# Recognizing an acidic, helical surface on a haloacid dehalogenase

A protein surface that mixes carboxylates with exposed hydrocarbon poses a problem of solvation. Covering its nonpolar side chains is favorable, but it can strip water from neighboring charges, which then need new partners. A nanobody (VHH) met this problem on a largely helical face of a bacterial type II haloacid dehalogenase. All structures and binding outcomes described here were predicted by computation, and none was measured experimentally.

Target sequence: MIKALVFDAYGTLFDVHSVGKECNEIFPNKGDEISQSWRKKQLEYFFLRQLMERYKPFDEITKDALNYACKENGVELSEENEERLMNAYLELELFEEVESVLKELSEKKLVVFSNGSVNMIEPLVEQSSINEYIDEVISADEIKQYKPTPAAYNHALERLDVKREEVLFMSSNPWDITGAKSFGFNTAWINRKELVAEELNIQPDSVYSDLSGIREWK

Starting nanobody: EVQLVESGGGLVQPGGSLRLSCAASGVTPFIKEVGWFRQAPGKGREFVATHRRFLGKVRTNYADSVKGRFTISRDNAGNSVYLQMNSLRAEDTAVYYCLFELYYPFSSAKSIEYWGQGTQVTVSS

A model of the two together, with the target as the first chain:
Amino acid sequence: MIKALVFDAYGTLFDVHSVGKECNEIFPNKGDEISQSWRKKQLEYFFLRQLMERYKPFDEITKDALNYACKENGVELSEENEERLMNAYLELELFEEVESVLKELSEKKLVVFSNGSVNMIEPLVEQSSINEYIDEVISADEIKQYKPTPAAYNHALERLDVKREEVLFMSSNPWDITGAKSFGFNTAWINRKELVAEELNIQPDSVYSDLSGIREWK
Amino acid sequence: EVQLVESGGGLVQPGGSLRLSCAASGVTPFIKEVGWFRQAPGKGREFVATHRRFLGKVRTNYADSVKGRFTISRDNAGNSVYLQMNSLRAEDTAVYYCLFELYYPFSSAKSIEYWGQGTQVTVSS
């Protein structure tokens, strides 16, 4: 029986595309390229930091990735615009169905578990319309271990005080869903972009195009 | 620019009530904590009450000297904070200051405390 619903944040509950609009306002004609490079390097850098055992928190990684994306595209990044773009990460829009689905499931324990540092993820959730439905926000930064390490998922599990098999974990990120399944959580891949399944030989328990499908799990 | 404007102070008799208000403008998107402090003549500034809201859950704290008599609250938008003061005593006479602690996640300081100019409360017969 599922006792806790655990949600990834970026790309799962919150649409990171919102940042692209801000990028286009600051860097006309280059905002999309910068935004895409920024997200790509953000992911690459936290994997590398984890692999190299040279941990750096997600807010700092996000800044480093932004600087790379701007240099790659030949633009200068002022301190003012850096702060403006970083603050956009605190004001991401929810995906359309998220609020209604979480409200409907609010009698269950609803938890956000993110690689985002505390200073990023807590303000984001607090400012959103779903804050009243979320019982807990858990950051991988608290133990300086990024998802998809087993230590990261164990940290979330210990905070939940439930059994591993009593967790349903939701993520749009294939690497995250693979890591969670490998750790032993029940998993629902929220495949918003209709991506091809990963060739890692670890399959999610369910796949949905958006969060609406998780209602099946009660 | 952050601006805090207190109002609602005045002269009141012992046992009376006052409601203090503090309106904030120029606030950034994240308010970490709000509160009230007071300073009586010849004394240091002392804690009265705080209010923190996170994930729809409210945590309030009160100085022992005001528990059961004072109530801190916030409007839905969170830009105004109130202090309902009941059963006032002579020792409650002080200048009352509101506090807004704003969170700036990406600044070096992380958070900054902003204080109002103060509003005088005088409890006297």
């Amino acid at each position: 029986m599922i006792k806790a619903l655990v949600f990834d944040a970026y790309g799962t509950l919150f649409d990171v595309h919102s940042v692209g609009k801000e990028c286009n306002e600051i860097f006309p004609n280059k905002g999309d390229e910068i935004s895409q490079s920024w997200r790509k390097k953000q992911l690459e850098y936290f994997f590398l930091r984890q692999l190299m055992e040279r941990y750096k928190p997600f807010d700092e990684i996000t800044k480093d990735a932004l600087n790379y994306a701007c240099k790659e595209n030949g633009v200068e990044l002022s301190e003012e615009n850096e702060e403006r773009l970083m603050n956009a990460y605190l004001e991401l829009e929810l995906f359309e169905e998220v609020e209604s689905v979480l409200k409907e499931l609010s009698e269950k324990k609803l938890v956000v578990f993110s690689n985002g540092s505390v200073n990023m993820i807590e303000p984001l959730v607090e400012q959103s319309s779903i804050n009243e439905y979320i019982d807990e926000v858990i950051s991988a930064d608290e133990i300086k271990q990024y998802k998809p390490t087993p230590a990261a998922y164990n940290h979330a599990l210990e905070r939940l005080d439930v059994k591993r098999e009593e967790v349903l974990f939701m993520s749009s990120n294939p690497w995250d869903i693979t890591g969670a399944k490998s750790f032993g959580f029940n998993t629902a891949w929220i495949n918003r972009k209709e991506l091809v399944a990963e060739e890692l030989n670890i399959q999610p328990d369910s796949v949905y195009s958006d969060l609406s499908g998780i209602r099946e799990w009660k | 620019e952050v601006q805090l404007v207190e109002s609602g102070g005045g002269l009141v008799q012992p046992g009376g009530s006052l409601r203090l208000s503090c309106a904030a403008s120029g606030v950034t998107p994240f308010i970490k904590e709000v509160g009230w402090f007071r300073q009586a003549p010849g004394k240091g500034r002392e804690f009265v009450a705080t209010h923190r809201r996170f994930l729809g859950k409210v945590r309030t704290n009160y100085a022992d000297s005001v528990k059961g008599r004072f109530t801190i609250s916030r409007d839905n938008a969170g830009n105004s904070v109130y202090l309902q003061m009941n059963s006032l005593r002579a020792e409650d006479t002080a200048v009352y200051y509101c506090l807004f602690e704003l969170y700036y996640p990406f600044s070096s300081a992380k958070s900054i405390e902003y204080w109002g100019q103060g509003t005088q409360v005088t409890v006297s017969s």

Residues were numbered sequentially along each chain, without an antibody numbering scheme. At the start, the binder's CDR1 loop placed Phe30 against target Pro123, Glu126 and Gln127. CDR2 engaged through Phe54 and Leu55, and CDR3 through Tyr103, Pro105 and Phe106. Each new design was made by editing the working design, the best nanobody found so far, and its edits were carried forward only if it scored higher.

## CDR2 and the surface around target Glu126

The first design carried G56P, at a binder glycine that only grazed target Asn131 and Glu132. It scored far below the starting design, and no reliable complex emerged. Proline restricts the backbone and removes an amide hydrogen, so it may have distorted the turn that presented Phe54 and Leu55.

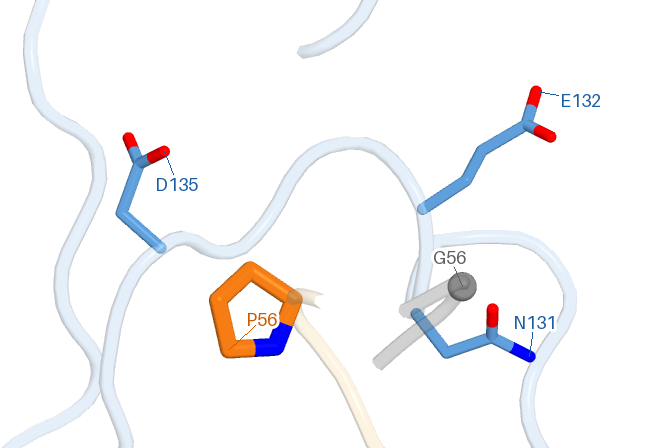
G56P laid onto the earlier pose near target Asn131, Glu132 and Asp135, with the old residue gray, the new one orange and target residues blue. Only one of the repeated predictions is pictured each time, with dashes for its possible hydrogen bonds; the discussion ignores those that don't recur across predictions.

F54R replaced the binder ring that lay against target Glu122 and Glu126. The calculation disfavored it and could not place the binder with confidence. Although arginine looked like a natural partner for two glutamates, the ring had probably been using their methylene groups as a nonpolar surface.

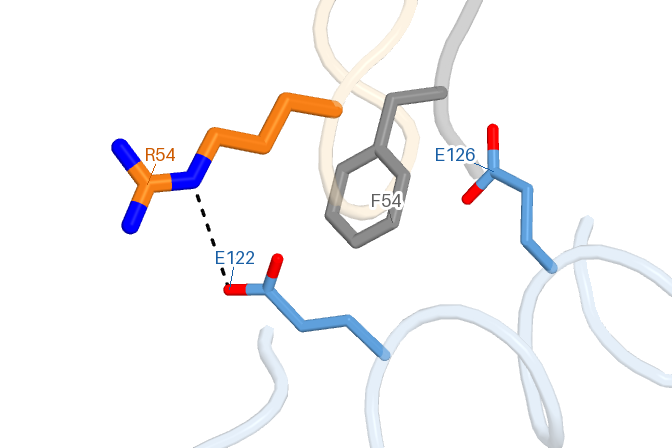
F54R beside target Glu122 and Glu126.

F30L/L55I/G56L altered the ring on target Pro123, Glu126 and Gln127, the glycine of the turn, and binder Leu55. That leucine touched target Asn131, Glu136 and Val137 while its backbone hydrogen-bonded to Glu126. The design was strongly disfavored. Its binding geometry was uncertain, and the loss could not be assigned to any one edit.

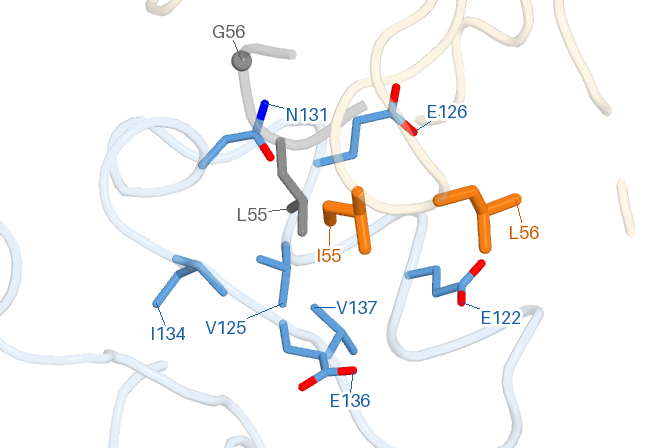
L55I and G56L with target Glu122, Glu126, Asn131, Glu136 and Val137.

L55M changed only the leucine that rested on target Asn131, Glu136 and Val137. This design scored far below the working design and gave no dependable pose. Methionine is similar in size and also nonpolar, which suggested that the site depended on the particular branched shape of leucine.

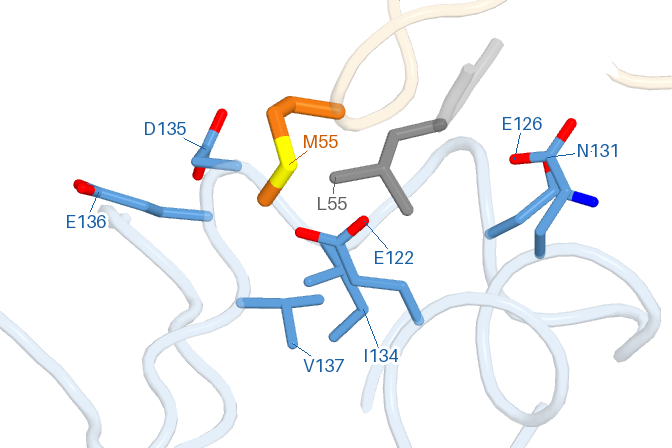
L55M laid onto the earlier pose among target Glu126, Asn131, Ile134, Glu136 and Val137.

## CDR3 and the helices bearing target Met86 and Asn119

F106L exchanged an aromatic side chain for an aliphatic one where the binder met target Asp59, Met86, Asn87, Leu90 and Met120. The calculation favored the edit, and it entered the working design. Leucine contacted target Met86, Leu90, Asn119 and Met120, and the pose shifted. Target Glu122 gained a salt bridge from binder Arg52 and a hydrogen bond from Tyr103, while binder Phe54 took over from Leu55 on target Val137. Binder Pro105 lost its contact with target Leu90 and its backbone bond to Asn119. The smaller side chain may have let the nanobody settle where Glu122 was better paired.

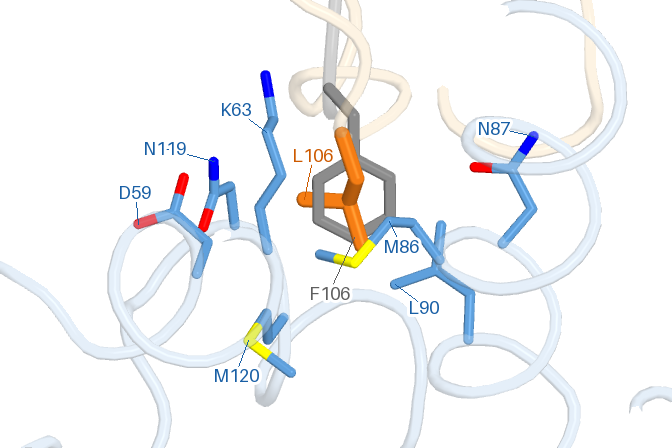
F106L with target Asp59, Met86, Asn87, Leu90, Asn119 and Met120.

K110G removed a binder lysine that lay along target Glu83 and formed a salt bridge with it. The result scored above the working design and replaced it. Glycine only brushed target Asn119, but the pose moved again. The backbone of binder Tyr104 bonded to Asn119, Pro105 reached target Met86 and Leu90, and Leu106 left target Leu90 and Met120. Binder Phe30 also parted from target Gln127. An exposed salt bridge often contributes little, and this one was perhaps worth less than the freedom to reseat the loop.

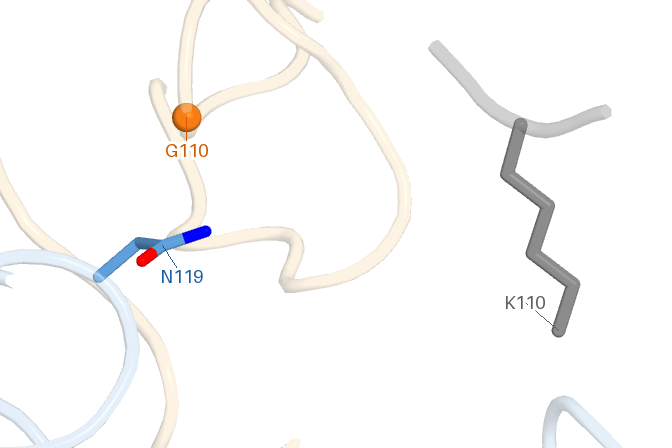
K110G near target Asn119, with the old binder laid onto the new pose.

## Target Glu122, Glu83 and their neighbors

R52G/F54Y/G56L/L106D spanned two loops. Binder Arg52 had paired with target Glu122, Phe54 had covered Glu122, Glu126 and Val137, and Gly56 had skirted Asn131 and Glu132. Binder Leu106 by now rested on target Lys63, Glu83 and Met86. The calculation strongly disfavored the combination and found no convincing complex. Losing the salt bridge and bringing an aspartate near target Glu83 were both plausible costs, though neither was isolated.

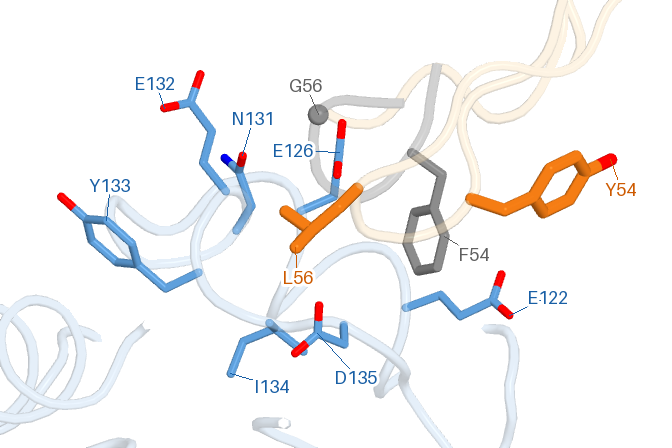
F54Y and G56L laid onto the earlier pose near target Glu122, Glu126, Asn131 and Glu132.

Y104F took the hydroxyl from a binder tyrosine that touched target Glu83 and bonded through its backbone to Asn119. It scored below the working design. Phenylalanine kept no persistent contact, and in the shifted pose target Glu122 lost its bonds to binder Arg52 and Tyr103, while Phe54 left target Val137. New contacts from binder Phe30 and Pro105 apparently did not compensate. Why so small an edit moved the binder was unclear.

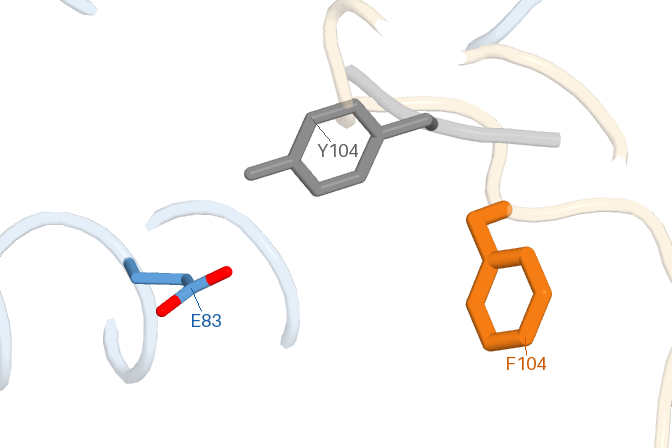
Y104F beside target Glu83.

In F30W/L55S/L106K/S107Y, the first edit fell on a ring that now lay over target Asn87, Leu90 and Glu91. Binder Leu55 had been nestled among target Asn131, Ile134, Glu136 and Val137, Leu106 had met Lys63, Glu83 and Met86, and Ser107 had lightly touched Asp59 and Asn119. The design scored far below the working design, with its placement unresolved. Serine would have left the leucine's site largely empty, a likely cost, although the other edits could have contributed.

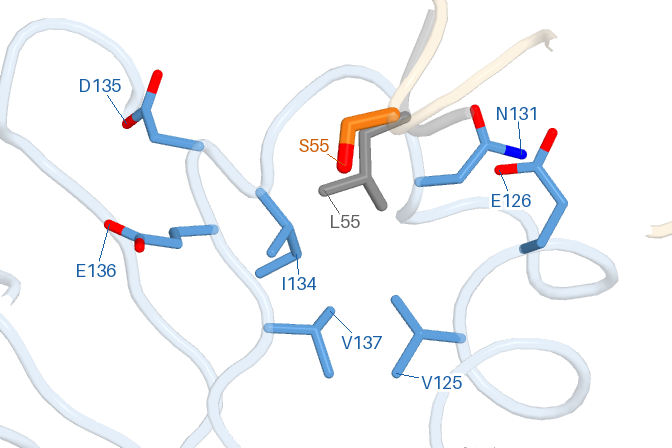
L55S laid onto the earlier pose among target Asn131, Ile134, Glu136 and Val137.

F30W/Y104V/P105T/L106K repeated two of those edits. It also replaced binder Tyr104, which contacted target Glu83 and Asn119, and Pro105, which sat on target Met86 and Leu90. Favored by the calculation, it became the working design. Trp30 kept the old ring's partners and added target Pro123, while Val104 preserved the backbone bond to Asn119, showing that this bond did not require tyrosine. Thr105 touched target Met86 and made a backbone hydrogen bond to Lys63, and Lys106 formed a salt bridge with target Glu83. The broader ring and the new polar pairings could each have helped.

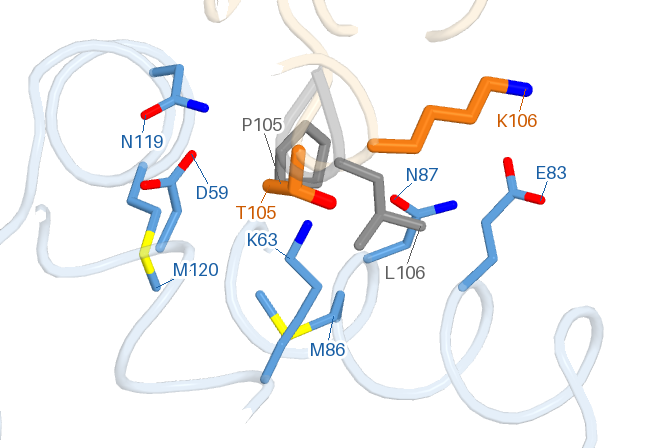
P105T and L106K with target Lys63, Glu83, Met86 and Asn119.

## The CDR2 turn and the nonpolar patch under CDR3

G56A/T105L/I112V changed the glycine near target Asn131, the threonine on target Lys63 and Met86, and an isoleucine with no lasting target contact. It scored about level with the working design and was not kept. Ala56 reached target Glu132, and Leu105 covered Met86, Leu90 and Asn119 but lacked the bond to Lys63. Added burial and a lost hydrogen bond may have offset each other.

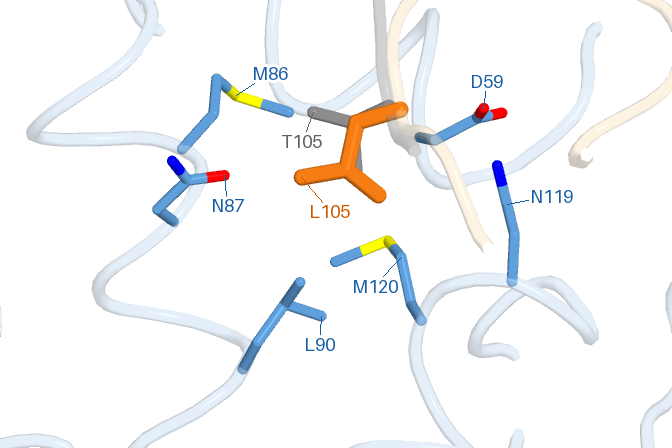
T105L with target Met86, Leu90, Asn119 and Met120.

R52N/F54V/G110N replaced the arginine paired with target Glu122, the ring over Glu122, Glu126 and Val137, and the glycine at the edge of target Asn119. The calculation disfavored it heavily, and no trustworthy pose was obtained. Shortening two binder side chains around Glu122 probably removed both its countercharge and its cover, though an effect of Asn110 could not be excluded.

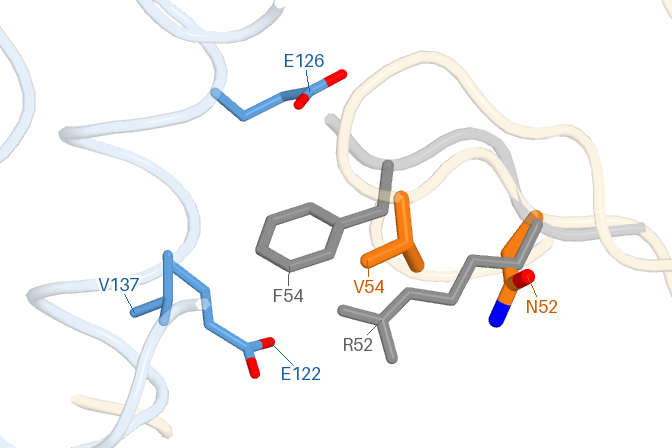
F54V and R52N laid onto the earlier pose beside target Glu122, Glu126 and Val137.

F54L changed only the ring spanning target Glu122, Glu126 and Val137. It scored below the working design. Leucine retained just Glu122, and the adjacent binder Leu55 lost its contact with target Asn131. Together with the arginine result, this suggested that position 54 needed the breadth of a ring as well as nonpolar character.

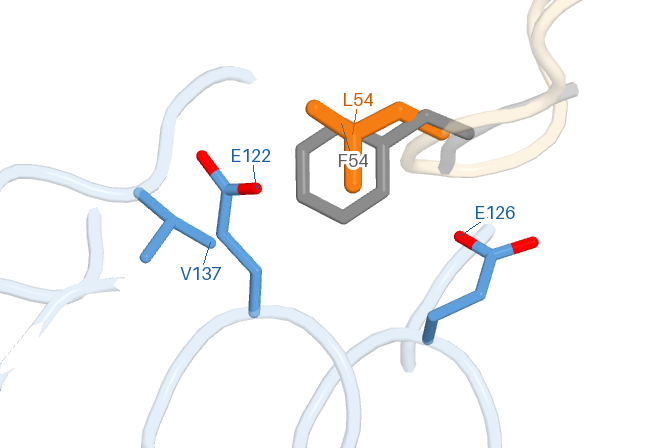
F54L with target Glu122, Glu126 and Val137.

G56A then appeared alone, at the glycine that made glancing contact with target Asn131. The calculation neither favored nor disfavored it, so glycine stayed. Alanine again touched target Glu132. The turn evidently had room for a methyl group, but the extra contact brought no predicted benefit.

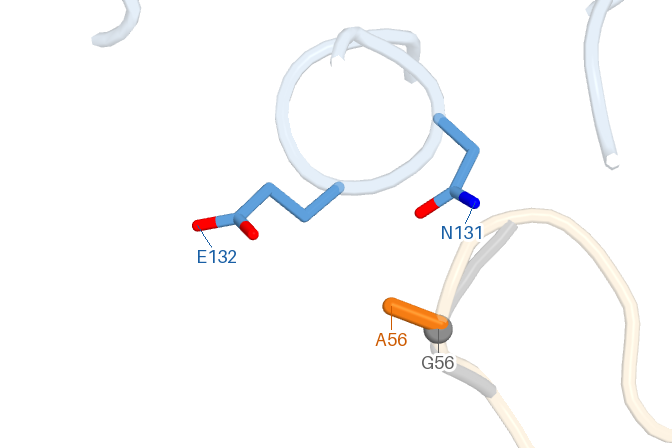
G56A beside target Asn131 and Glu132.

## The flanks of the site, from target Ile134 to Glu91

W30Y/L55K/T105S/G110T involved all three loops. Binder Trp30 had covered target Asn87, Leu90, Glu91 and Pro123, and Leu55 had occupied its site by Ile134 and Val137. Binder Thr105 had met target Lys63 and Met86, and Gly110 had bordered Asn119. The design scored far below the working design and adopted a different pose. Lys55 hydrogen-bonded to target Asn131 and Ile134, the Ser105 backbone to Gln127, and Thr110 to Glu91, while Tyr30 had no stable partner. These polar bonds, formed in competition with water, seemingly could not replace the earlier packing.

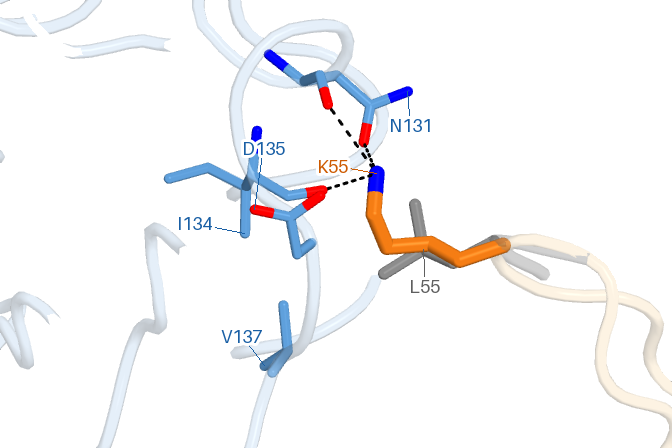
L55K with target Asn131, Ile134, Asp135 and Val137, with the old binder laid onto the new pose.

L55M/K57R/Y103N altered the same leucine, a binder lysine just within reach of target Asp135, and a tyrosine that lay on target Asn119, Glu122 and Pro123 and hydrogen-bonded to Glu122. It was strongly disfavored, and the calculation settled on no clear arrangement. L55M had been damaging alone in the starting design and may have sufficed here, so the cost of losing the tyrosine remained unknown.

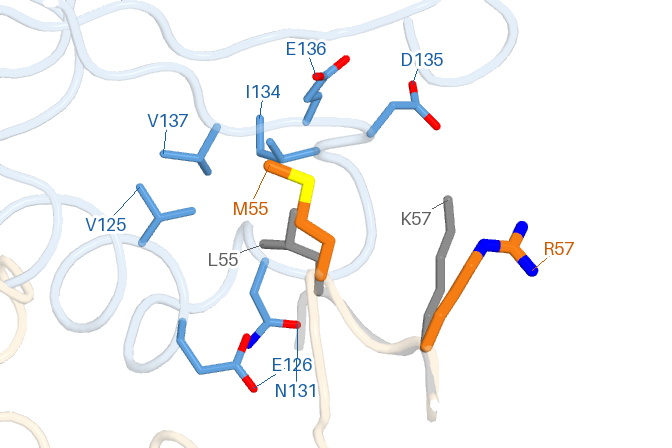
L55M and K57R laid onto the earlier pose near target Asn131, Ile134, Asp135 and Val137.

P29K/T105L/K106L replaced a binder proline on the fringe of target Glu91, the threonine on Lys63 and Met86, and the lysine paired with target Glu83. It scored above the working design, and all three edits were kept. Lys29 formed a salt bridge with target Glu91, which binder Trp30 no longer touched. Leu105 spread over target Met86, Leu90, Asn119 and Met120, while Leu106 lay against Asp59, Glu60 and Lys63 and bonded through its backbone to Asp59. T105L had earlier been part of a neutral design, so the gain probably involved one or both of the other edits, perhaps in cooperation with it.

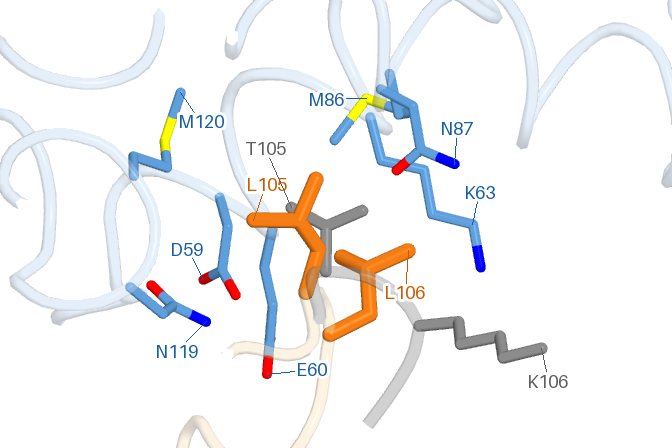
T105L and K106L with target Asp59, Glu60, Lys63, Met86, Asn119 and Met120.

## The interface as a whole

This last design was the best overall. It carried P29K/F30W/Y104V/P105L/F106L/K110G, scored far above the starting nanobody and had a confidently predicted interface.

Final nanobody: EVQLVESGGGLVQPGGSLRLSCAASGVTKWIKEVGWFRQAPGKGREFVATHRRFLGKVRTNYADSVKGRFTISRDNAGNSVYLQMNSLRAEDTAVYYCLFELYVLLSSAGSIEYWGQGTQVTVSS

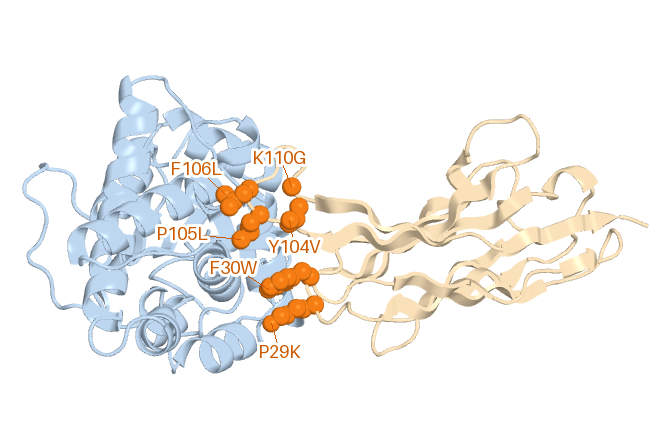
The final complex, with the target pale blue, the binder pale orange and side chains that differ from the start shown as orange spheres.

The predictions favored a binder that kept its CDR2 anchor: a phenylalanine at 54 across target Glu122, Glu126 and Val137, and a leucine at 55 beside Ile134 and Val137. Position 56 accepted glycine or alanine. The favored poses also satisfied target Glu122 with binder Arg52 and Tyr103, although neither residue was edited alone.

Around that core, the best predicted combination placed a cation at 29 beside target Glu91 and a broad aromatic ring at 30 over Leu90 and Pro123. In CDR3 it had a backbone hydrogen bond from 104 to target Asn119, a leucine at 105 on the Met86 and Met120 patch, and another at 106 near target Asp59. Of the retained edits, only leucine at 106 and glycine at 110 were favored singly, and the rest were supported in groups.

The calculation disfavored proline at 56, arginine or leucine at 54, phenylalanine in place of tyrosine at 104, and every design that replaced Leu55. Despite the acidity of this surface, the predictions favored positive charge only where it could reach a carboxylate while leaving the nonpolar anchor at 54 and 55 intact.